Side-chain changes at the interface of an antibody Fv with aegerolysin

The starting design was an antibody Fv that sat against the strands and adjoining loops of a bacterial aegerolysin. All structures and binding effects described here were predicted by computation, and none was measured in an experiment.

Target sequence: MAYAQWAEFTINPVNCSVTLKNVVLHWGKFYIGSKDNQISPDTLEGKVIKNGESYTFGACARENASSGTEGSFDLYDGETKIGNYYWDCPWGSKTRRSTWMRGSDAYMAWPIGANLNSDALGNITFRVVYRG

Starting design: VH: QVQLQQSGPRLVRPSQTLSLTCAISGDSISNRSVYWSWIRQSPSRGLEWLGRTLAYVPGVNDYAVSVKSRITVNPDTSRNQFTLQLNSVTPEDTALYYCAREDINPEEGGQLGFHYWGQGTLVTVSS VL: QSALTQPASVSGSPGQSITISCTGTSSDSVNIDFLNWYQQHPDKAPKVLLYEVSKRSSGVSSRFSGSKSGNTASLTISGLQAEDQADYHCSSYTSDGLVVFGGGTKLTVL

Backbone model:
């Protein structure tokens, strides 16, 4: 299957553990590995990524539909909100959106690698570092 | 359960700004699984979607091309409501205006579409 | 011209089946896979009948069914009843995620 609209997220915690919370998908589907391997938001909700590990998942258009992909998730360390990430990779020509909203000054994290001009958002890396 | 209550003037003069408010009960405007939309209906154009806000992400709004230059949709999280502002109105903007919750079909239970509508406000634009 | 085209009116007699079409005017501008159908009685807000072409909203009779072929979606009402007399609207999304409605179809039950 060919998927022209996609974003792939890699989360790398440093000196902390990171939990995915409040996972929302407005458009598209989530996947792990292959874009044909669809997973539900429930698979991601509550996922803990430990210090020194790396976790990669993505979102893309639905199979056989030109839907684009749009959604969001929060990153937490225990009860502390690290931030919220929102993306919108539309099917058409509209400007792509990639927005990080910081939750705590104790962490250094933001998405790197998003293509906002055309095509897919691409590979987006969150190196999440506890500094405080 | 979810209820949308509209308020605002029913008569607006040409060139002025049309402003309507939609108050939400039974849900939060910050609900991450929905958009909040304005739709209008007239005999000549039928149903016409005007725009939406995704209230929990600041600055994320989408507007119909036909009104994009004149429209603003603003969330007000403290009052759990959202507003429509349509600038420089003409008699062609006379219509029945609705606010509506725009449900997205998430894998976990959303049904796509406008399932909750305000009561409607007939706005007449004339001098 | 609307991006979704519906017939202005259709009619049928009680017990008959009728079909209302909704056609995208350009395959690249409207995503038929997310097409919804709304029923609207006089002086009321529209009510969702079907979403994503063929899925029935809660409480909607199985007399209402939907299908698609190419860039056209169809709403079929079987066993037509007097209370089915209403306006019917289709809606979907553009490639940029904007909402579009068809022009509406007035169904008259004879």
């Amino acid at each position: 299957m060919a998927y022209a609209q996609w974003a792939e997220f890699t989360i790398n915690p440093v000196n902390c553990s990171v939990t995915l919370k409040n996972v929302v998908l407005h458009w598209g589907k989530f996947y792990i590995g292959s874009k044909d391997n669809q997973i539900s938001p429930d698979t991601l909700e509550g996922k803990v990524i430990k210090n020194g590990e790396s976790y990669t998942f993505g979102a893309c258009a639905r199979e056989n539909a030109s839907s684009g992909t749009e959604g969001s998730f929060d990153l937490y360390d225990g009860e502390t909100k690290i931030g919220n990430y929102y993306w919108d990779c539309p099917w058409g020509s509209k400007t792509r959106r990639s927005t990080w909203m910081r939750g705590s000054d104790a962490y250094m994290a933001w998405p790197i690698g998003a293509n906002l001009n055309s095509d897919a958002l691409g590979n987006i890396t969150f190196r999440v570092v506890y500094r405080g | 359960q979810v209820q949308l209550q509209q308020s605002g003037p029913r008569l607006v003069r040409p060139s002025q700004t049309l402003s309507l408010t939609c108050a939400i009960s039974g849900d939060s405007i910050s609900n991450r699984s929905v958009y909040w939309s304005w739709i209008r209906q007239s005999p000549s154009r039928g149903l016409e979607w005007l725009g939406r806000t995704l209230a929990y992400v600041p600055g994320v709004n989408d507007y119909a091309v036909s009104v994009k230059s004149r429209i603003t949709v603003n969330p007000d999280t403290s009052r759990n409501q959202f507003t429509l502002q349509l600038n420089s109105v003409t008699p062609e903007d006379t219509a029945l205006y609705y606010c509506a919750r725009e449900d997205i079909n998430p894998e976990e239970g959303g049904q796509l579409g406008f399932h909750y509508w305000g009561q409607g406000t007939l706005v007449t634009v004339s001098s | 011209q609307s991006a979704l085209t519906q017939p202005a009116s259709v009619s049928g007699s009680p017990g008959q089946s009728i079909t209302i079409s909704c056609t995208g005017t350009s395959s690249d501008s409207v995503n038929i896979d997310f097409l919804n159908w709304y029923q609207q009685h006089p002086d009321k807000a529209p009510k969702v009948l079907l979403y994503e072409v063929s899925k029935r909203s809660s409480g909607v009779s199985s007399r209402f069914s939907g299908s698609k072929s190419g860039n056209t979606a169809s709403l079929t009402i079987s066993g037509l009843q007097a209370e089915d007399q209403a306006d019917y609207h289709c809606s979907s999304y553009t490639s940029d995620g904007l909402v579009v409605f068809g022009g509406g179809t007035k169904l008259t039950v004879l």

Numbering is sequential along each chain, with antibody residues marked heavy or light. Target His26 and Trp27 lay against heavy Ile104, and Trp27 also met heavy Leu112, light Phe34 and light Tyr93. CDR-H2 covered target Tyr86 and Met101, while CDR-L3 followed the target loop from Trp91 to Lys94. Salt bridges joined heavy Arg32 to target Asp74, heavy Asp62 to target Lys94 and Arg97, and light Glu52 to target Arg62. This design served as the first parent sequence.

1. With arginine in place of heavy Tyr56 and alanine in place of light Ser95, predicted affinity fell sharply. The tyrosine had hydrogen-bonded to target Ser72, and the serine had paired with the backbone of target Trp91 and Gly92. The mutant could not be placed reliably on the target, so its contacts were unknown.

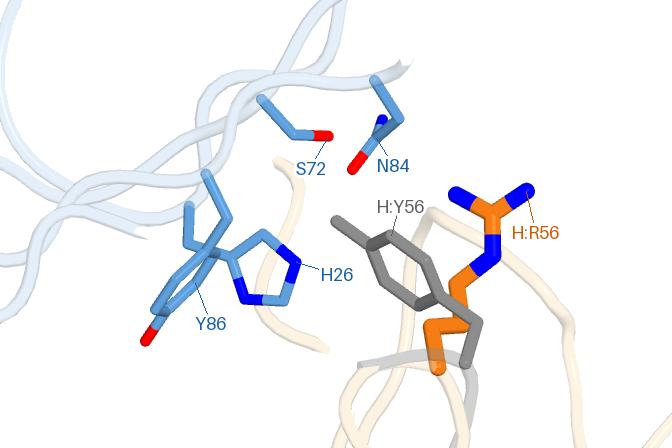
Arginine (orange) in place of heavy Tyr56 (gray), overlaid on the parent pose, with target His26, Ser72, Asn84 and Tyr86 in blue. Throughout, dashed lines are the polar contacts of just the one model drawn; the text goes by what most predictions agree on, which may be fewer bonds.

2. Arginine in place of heavy Leu54, with isoleucine in place of heavy Leu112, was predicted to impair binding severely. Leu54 had rested against target His26 and Tyr86, and Leu112 against target Trp27. No dependable complex emerged, but either a new charge or altered branching may have fitted these rings poorly.

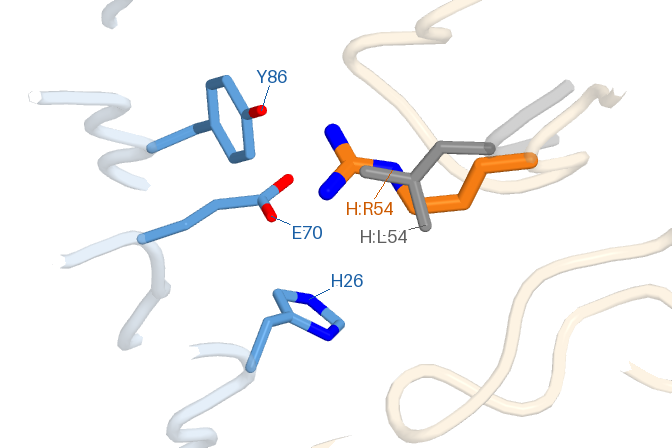
Arginine in place of heavy Leu54, with target His26, Glu70 and Tyr86.

3. The mutant with tyrosine in place of heavy Ile104 and aspartate in place of heavy Asn105 came out far behind in the prediction. Ile104 had contacted target His26 and Trp27, while the Asn105 backbone had bonded to target Arg62. Crowding by the tyrosine was plausible, although the new arrangement was too uncertain to show it.

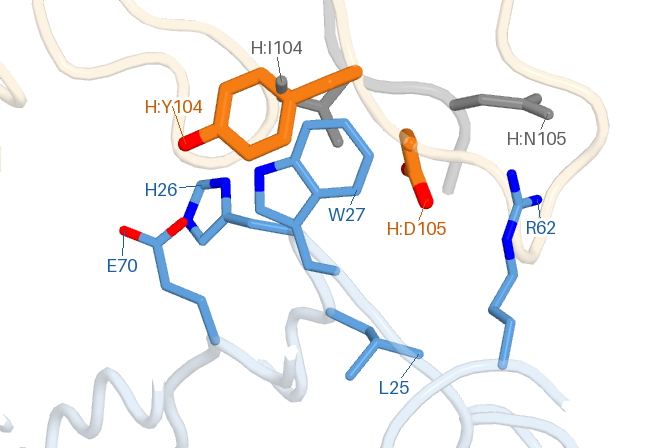
Tyrosine and aspartate in place of heavy Ile104 and Asn105, with target His26, Trp27 and Arg62.

4. Predicted affinity was much lower with lysine in place of heavy Arg32 and isoleucine in place of heavy Leu112. Lysine kept the charge that had paired with target Asp74 but lacked arginine's broad hydrogen-bonding tip. The binding mode was unresolved, and the isoleucine, shared with mutant 2, could equally have disturbed packing at target Trp27.

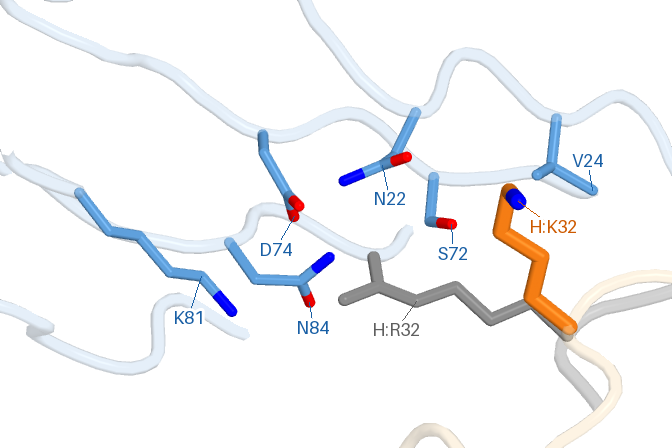
Lysine in place of heavy Arg32, with target Val24, Asp74 and Lys81.

5. Tyrosine in place of heavy Val60 and tryptophan in place of light Asp96 were together predicted to diminish binding greatly. Val60 had touched target Tyr86, and Asp96 had hydrogen-bonded to the backbone of target Ser93 and Lys94. Large rings may have suited neither site, but no trustworthy structure was available to check.

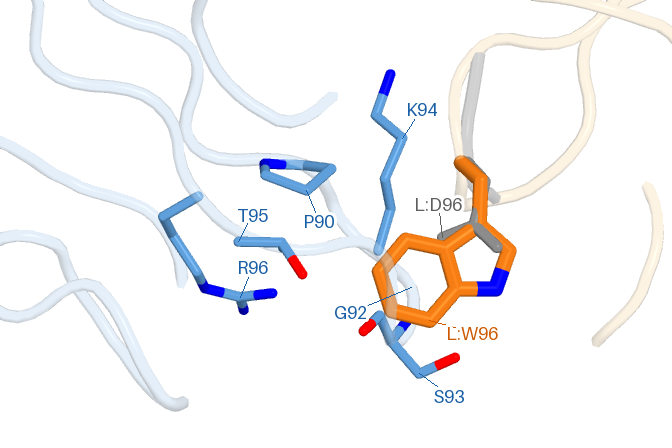
Tryptophan in place of light Asp96, overlaid on the parent pose, with target Gly92, Ser93 and Lys94.

6. With phenylalanine in place of both heavy Tyr35 and heavy Val60, predicted affinity fell steeply. One change removed the hydroxyl that had bonded to target Glu70, and the other added bulk where valine had met target Tyr86. Either could explain the loss, and the mutant's placement remained uncertain.

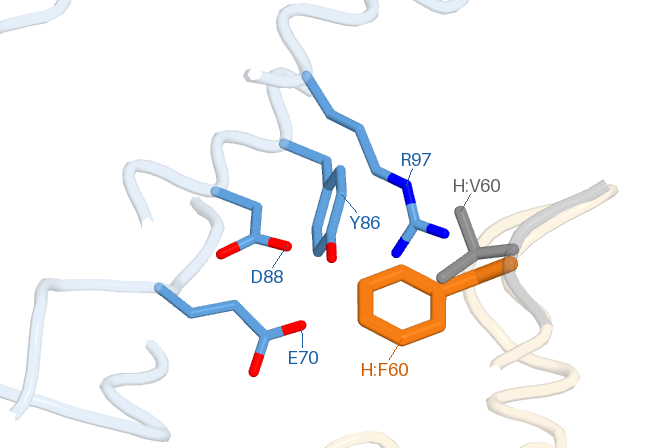
Phenylalanine in place of heavy Val60, overlaid on the parent pose, with target Tyr86 and Arg97.

7. Asparagine in place of heavy Tyr35, with serine in place of heavy Asn61, left predicted affinity far lower. Asn61 had bonded to target Arg97 through its backbone, which serine could in principle preserve, whereas asparagine at position 35 was probably too short to reach target Glu70. No reliable pose tested this inference.

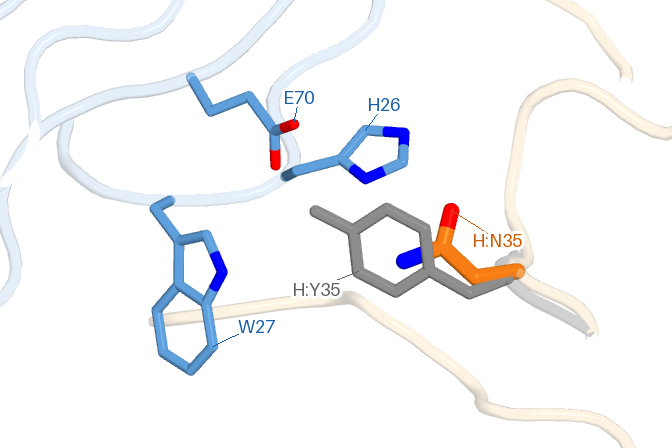
Asparagine in place of heavy Tyr35, overlaid on the parent pose, with target His26, Trp27 and Glu70.

8. Glutamine in place of light Asn31 and leucine in place of light Asp33 came out behind in the prediction. Glutamine touched target Ser66 but lost asparagine's hydrogen bond to its backbone. Leucine made no lasting contact where aspartate had grazed target Asn64 and Ala65. The heavy chain also lost contacts with target Arg97 and Met101, suggesting a wider shift.

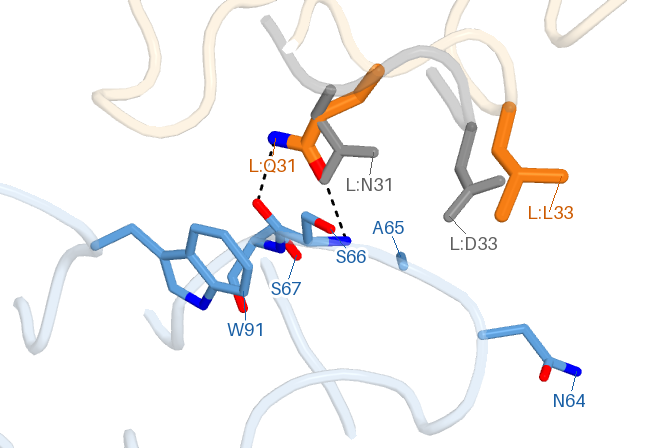
Glutamine and leucine in place of light Asn31 and Asp33, with target Asn64, Ala65 and Ser66.

9. Histidine in place of heavy Arg32, with isoleucine in place of light Ser95, was predicted to impair binding heavily. The shorter, mostly neutral histidine would be unlikely to keep the salt bridge to target Asp74, and isoleucine may have crowded target Trp91. The complex was too poorly defined to distinguish these explanations.

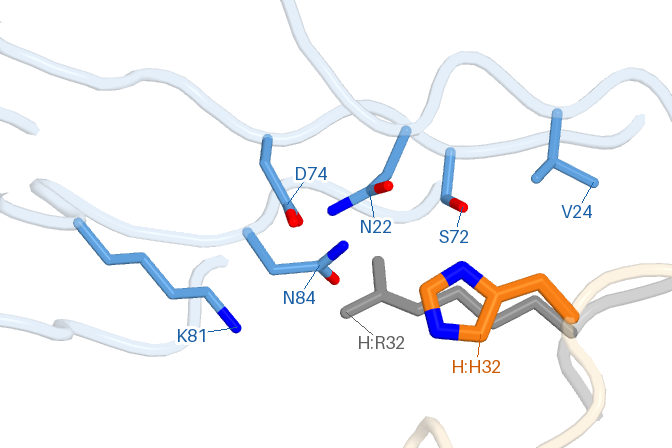
Histidine in place of heavy Arg32, with target Val24, Asp74 and Lys81.

10. With threonine in place of both heavy Ile104 and light Gly97, predicted affinity rose. Heavy Thr104 exchanged nonpolar packing for a hydrogen bond to target His26. Where glycine had made no consistent contact, light Thr97 lay against target Trp27 and Ser67 and hydrogen-bonded to target Lys94, a mixed surface apparently suited to its methyl and hydroxyl groups. Elsewhere, heavy Glu108 reached target Pro41, and light Asn31 lost its bond to target Ser66. Neither change was tested alone, and both entered the parent sequence.

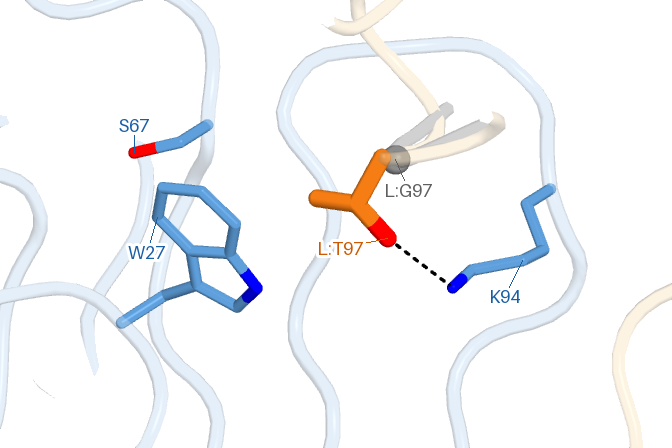
Threonine in place of light Gly97, with target Trp27, Ser67 and Lys94.

11. Aspartate in place of heavy Asn61 and valine in place of heavy Glu107 came out far behind the new parent sequence in the prediction. In that parent, Glu107 had touched target Leu25, hydrogen-bonded to target Gln38 and formed a salt bridge with target Arg62. Valine could supply neither polar interaction, but without a credible pose the new charge at heavy position 61 could not be excluded as the cause.

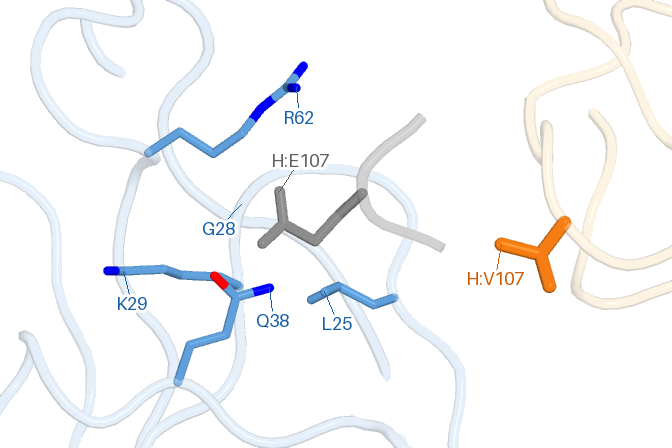
Valine in place of heavy Glu107, overlaid on the parent pose, with target Leu25, Gln38 and Arg62.

12. Predicted affinity was far lower with phenylalanine in place of light Asp96 and methionine in place of light Thr97. Both original residues had hydrogen-bonded to target Lys94. The new contacts could not be established, but larger nonpolar side chains presumably sacrificed this polar network.

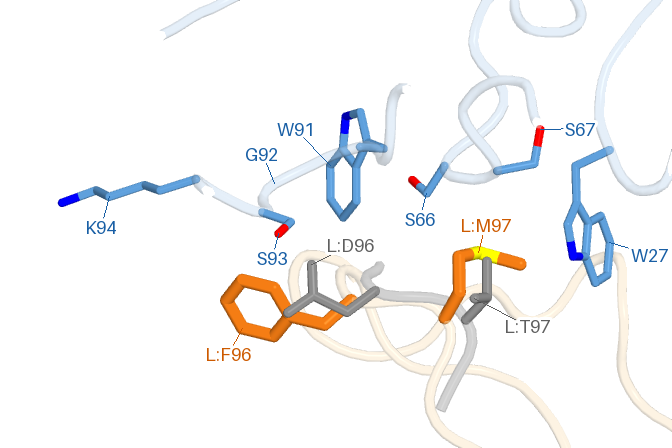
Phenylalanine and methionine in place of light Asp96 and Thr97, with target Trp27, Ser93 and Lys94.

13. Threonine in place of heavy Val34, with tyrosine in place of heavy Glu107, left predicted affinity essentially unchanged. Threonine, like valine, only brushed target His26. Tyrosine gave up glutamate's polar bonds but lay against target Arg62, and heavy Val57 gained contact with target Met101. Packing may therefore have compensated for the salt bridge. The parent sequence was retained.

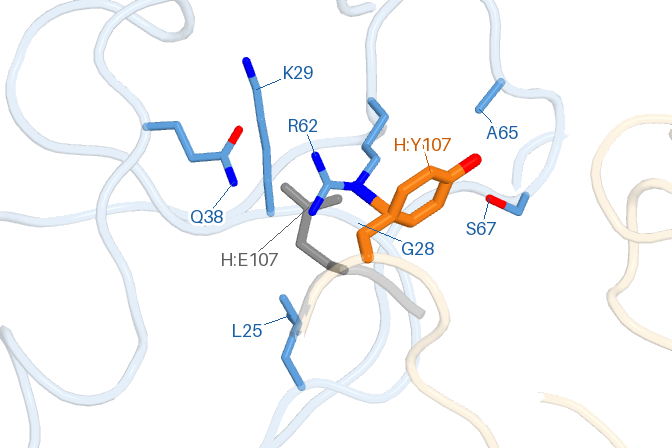
Tyrosine in place of heavy Glu107, with target Leu25, Gln38 and Arg62.

14. Aspartate in place of heavy Asn105 and arginine in place of heavy Gln111 were predicted to boost binding greatly. Glutamine had made no stable contact, whereas arginine lay against target Trp27 and formed a salt bridge with target Glu70. Aspartate only skimmed target Leu25, against which asparagine had packed. Heavy Tyr35 gained packing and a hydrogen bond at target His26, and heavy Val57 reached target Thr99. Heavy Thr104 lost its bond to His26, and CDR-H3 contacts with target Gln38 and Pro41 also lapsed. Arginine, able to engage both a ring and a carboxylate, offered a plausible explanation, but its effect was not isolated. Both changes were carried forward.

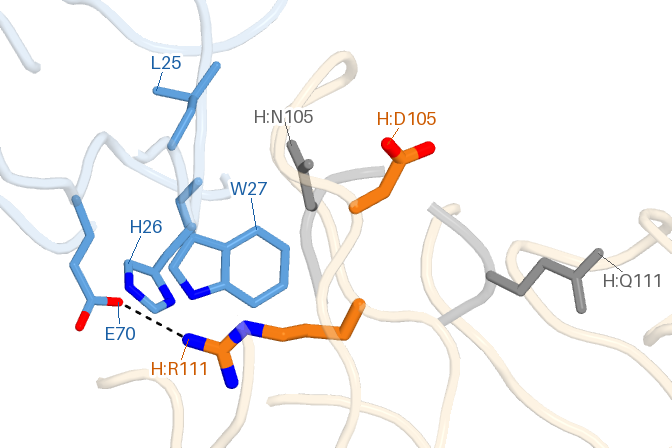
Aspartate and arginine in place of heavy Asn105 and Gln111, with target Leu25, His26, Trp27 and Glu70.

15. The mutant with tryptophan in place of light Val30 and aspartate in place of light Glu52 was about level with the parent sequence in the prediction. Neither residue at position 30 steadily engaged the target, and aspartate preserved the salt bridge to target Arg62. Heavy-chain hydrogen bonds to target His26, Gly28 and Arg62 were lost, and the contacts did not explain why this cost so little. Neither change was kept.

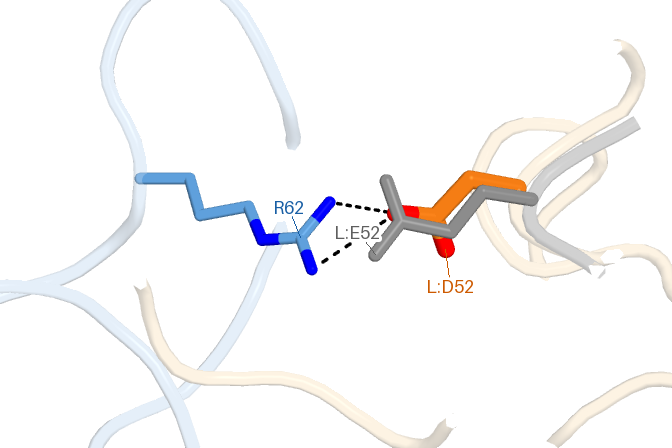
Aspartate in place of light Glu52, with target Arg62.

Mutant 14 was the best design overall, with a confidently modelled interface and far higher predicted affinity than the start. Its new residues were heavy Thr104, Asp105 and Arg111, and light Thr97.

Final design: VH: QVQLQQSGPRLVRPSQTLSLTCAISGDSISNRSVYWSWIRQSPSRGLEWLGRTLAYVPGVNDYAVSVKSRITVNPDTSRNQFTLQLNSVTPEDTALYYCAREDTDPEEGGRLGFHYWGQGTLVTVSS VL: QSALTQPASVSGSPGQSITISCTGTSSDSVNIDFLNWYQQHPDKAPKVLLYEVSKRSSGVSSRFSGSKSGNTASLTISGLQAEDQADYHCSSYTSDTLVVFGGGTKLTVL

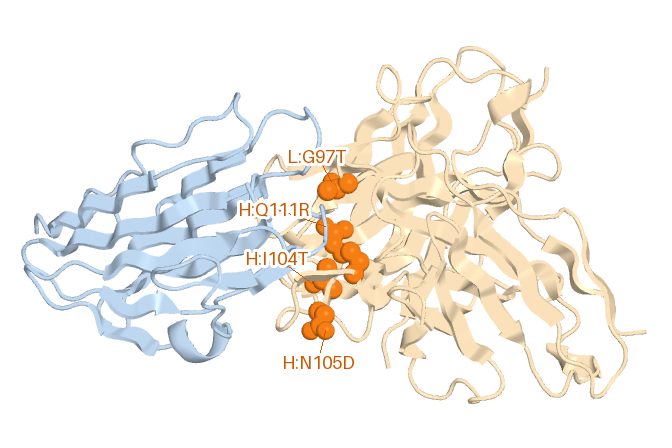
The final complex, with the target pale blue, the antibody pale orange and the changed side chains as orange spheres.

The predictions favored a binder that surrounded target Trp27 while satisfying nearby polar groups. This meant aromatic rings at light 34 and 93, a small hydroxyl-bearing side chain at light 97, and a long cation at heavy 111 to reach target Glu70. They also favored keeping heavy Arg32 opposite target Asp74, tyrosines at heavy 35 and 56, aliphatic residues over target Tyr86, and light Ser95 and Asp96 along the target's Trp91 loop. Acidic residues at heavy 62 and light 52 complemented the target's basic side chains.

Changes to avoid, on these predictions, were those that added bulk at established packing sites or stripped polar bonds without a replacement contact, although the paired changes left individual contributions uncertain. Both predicted gains included a new contact from a previously unengaged position.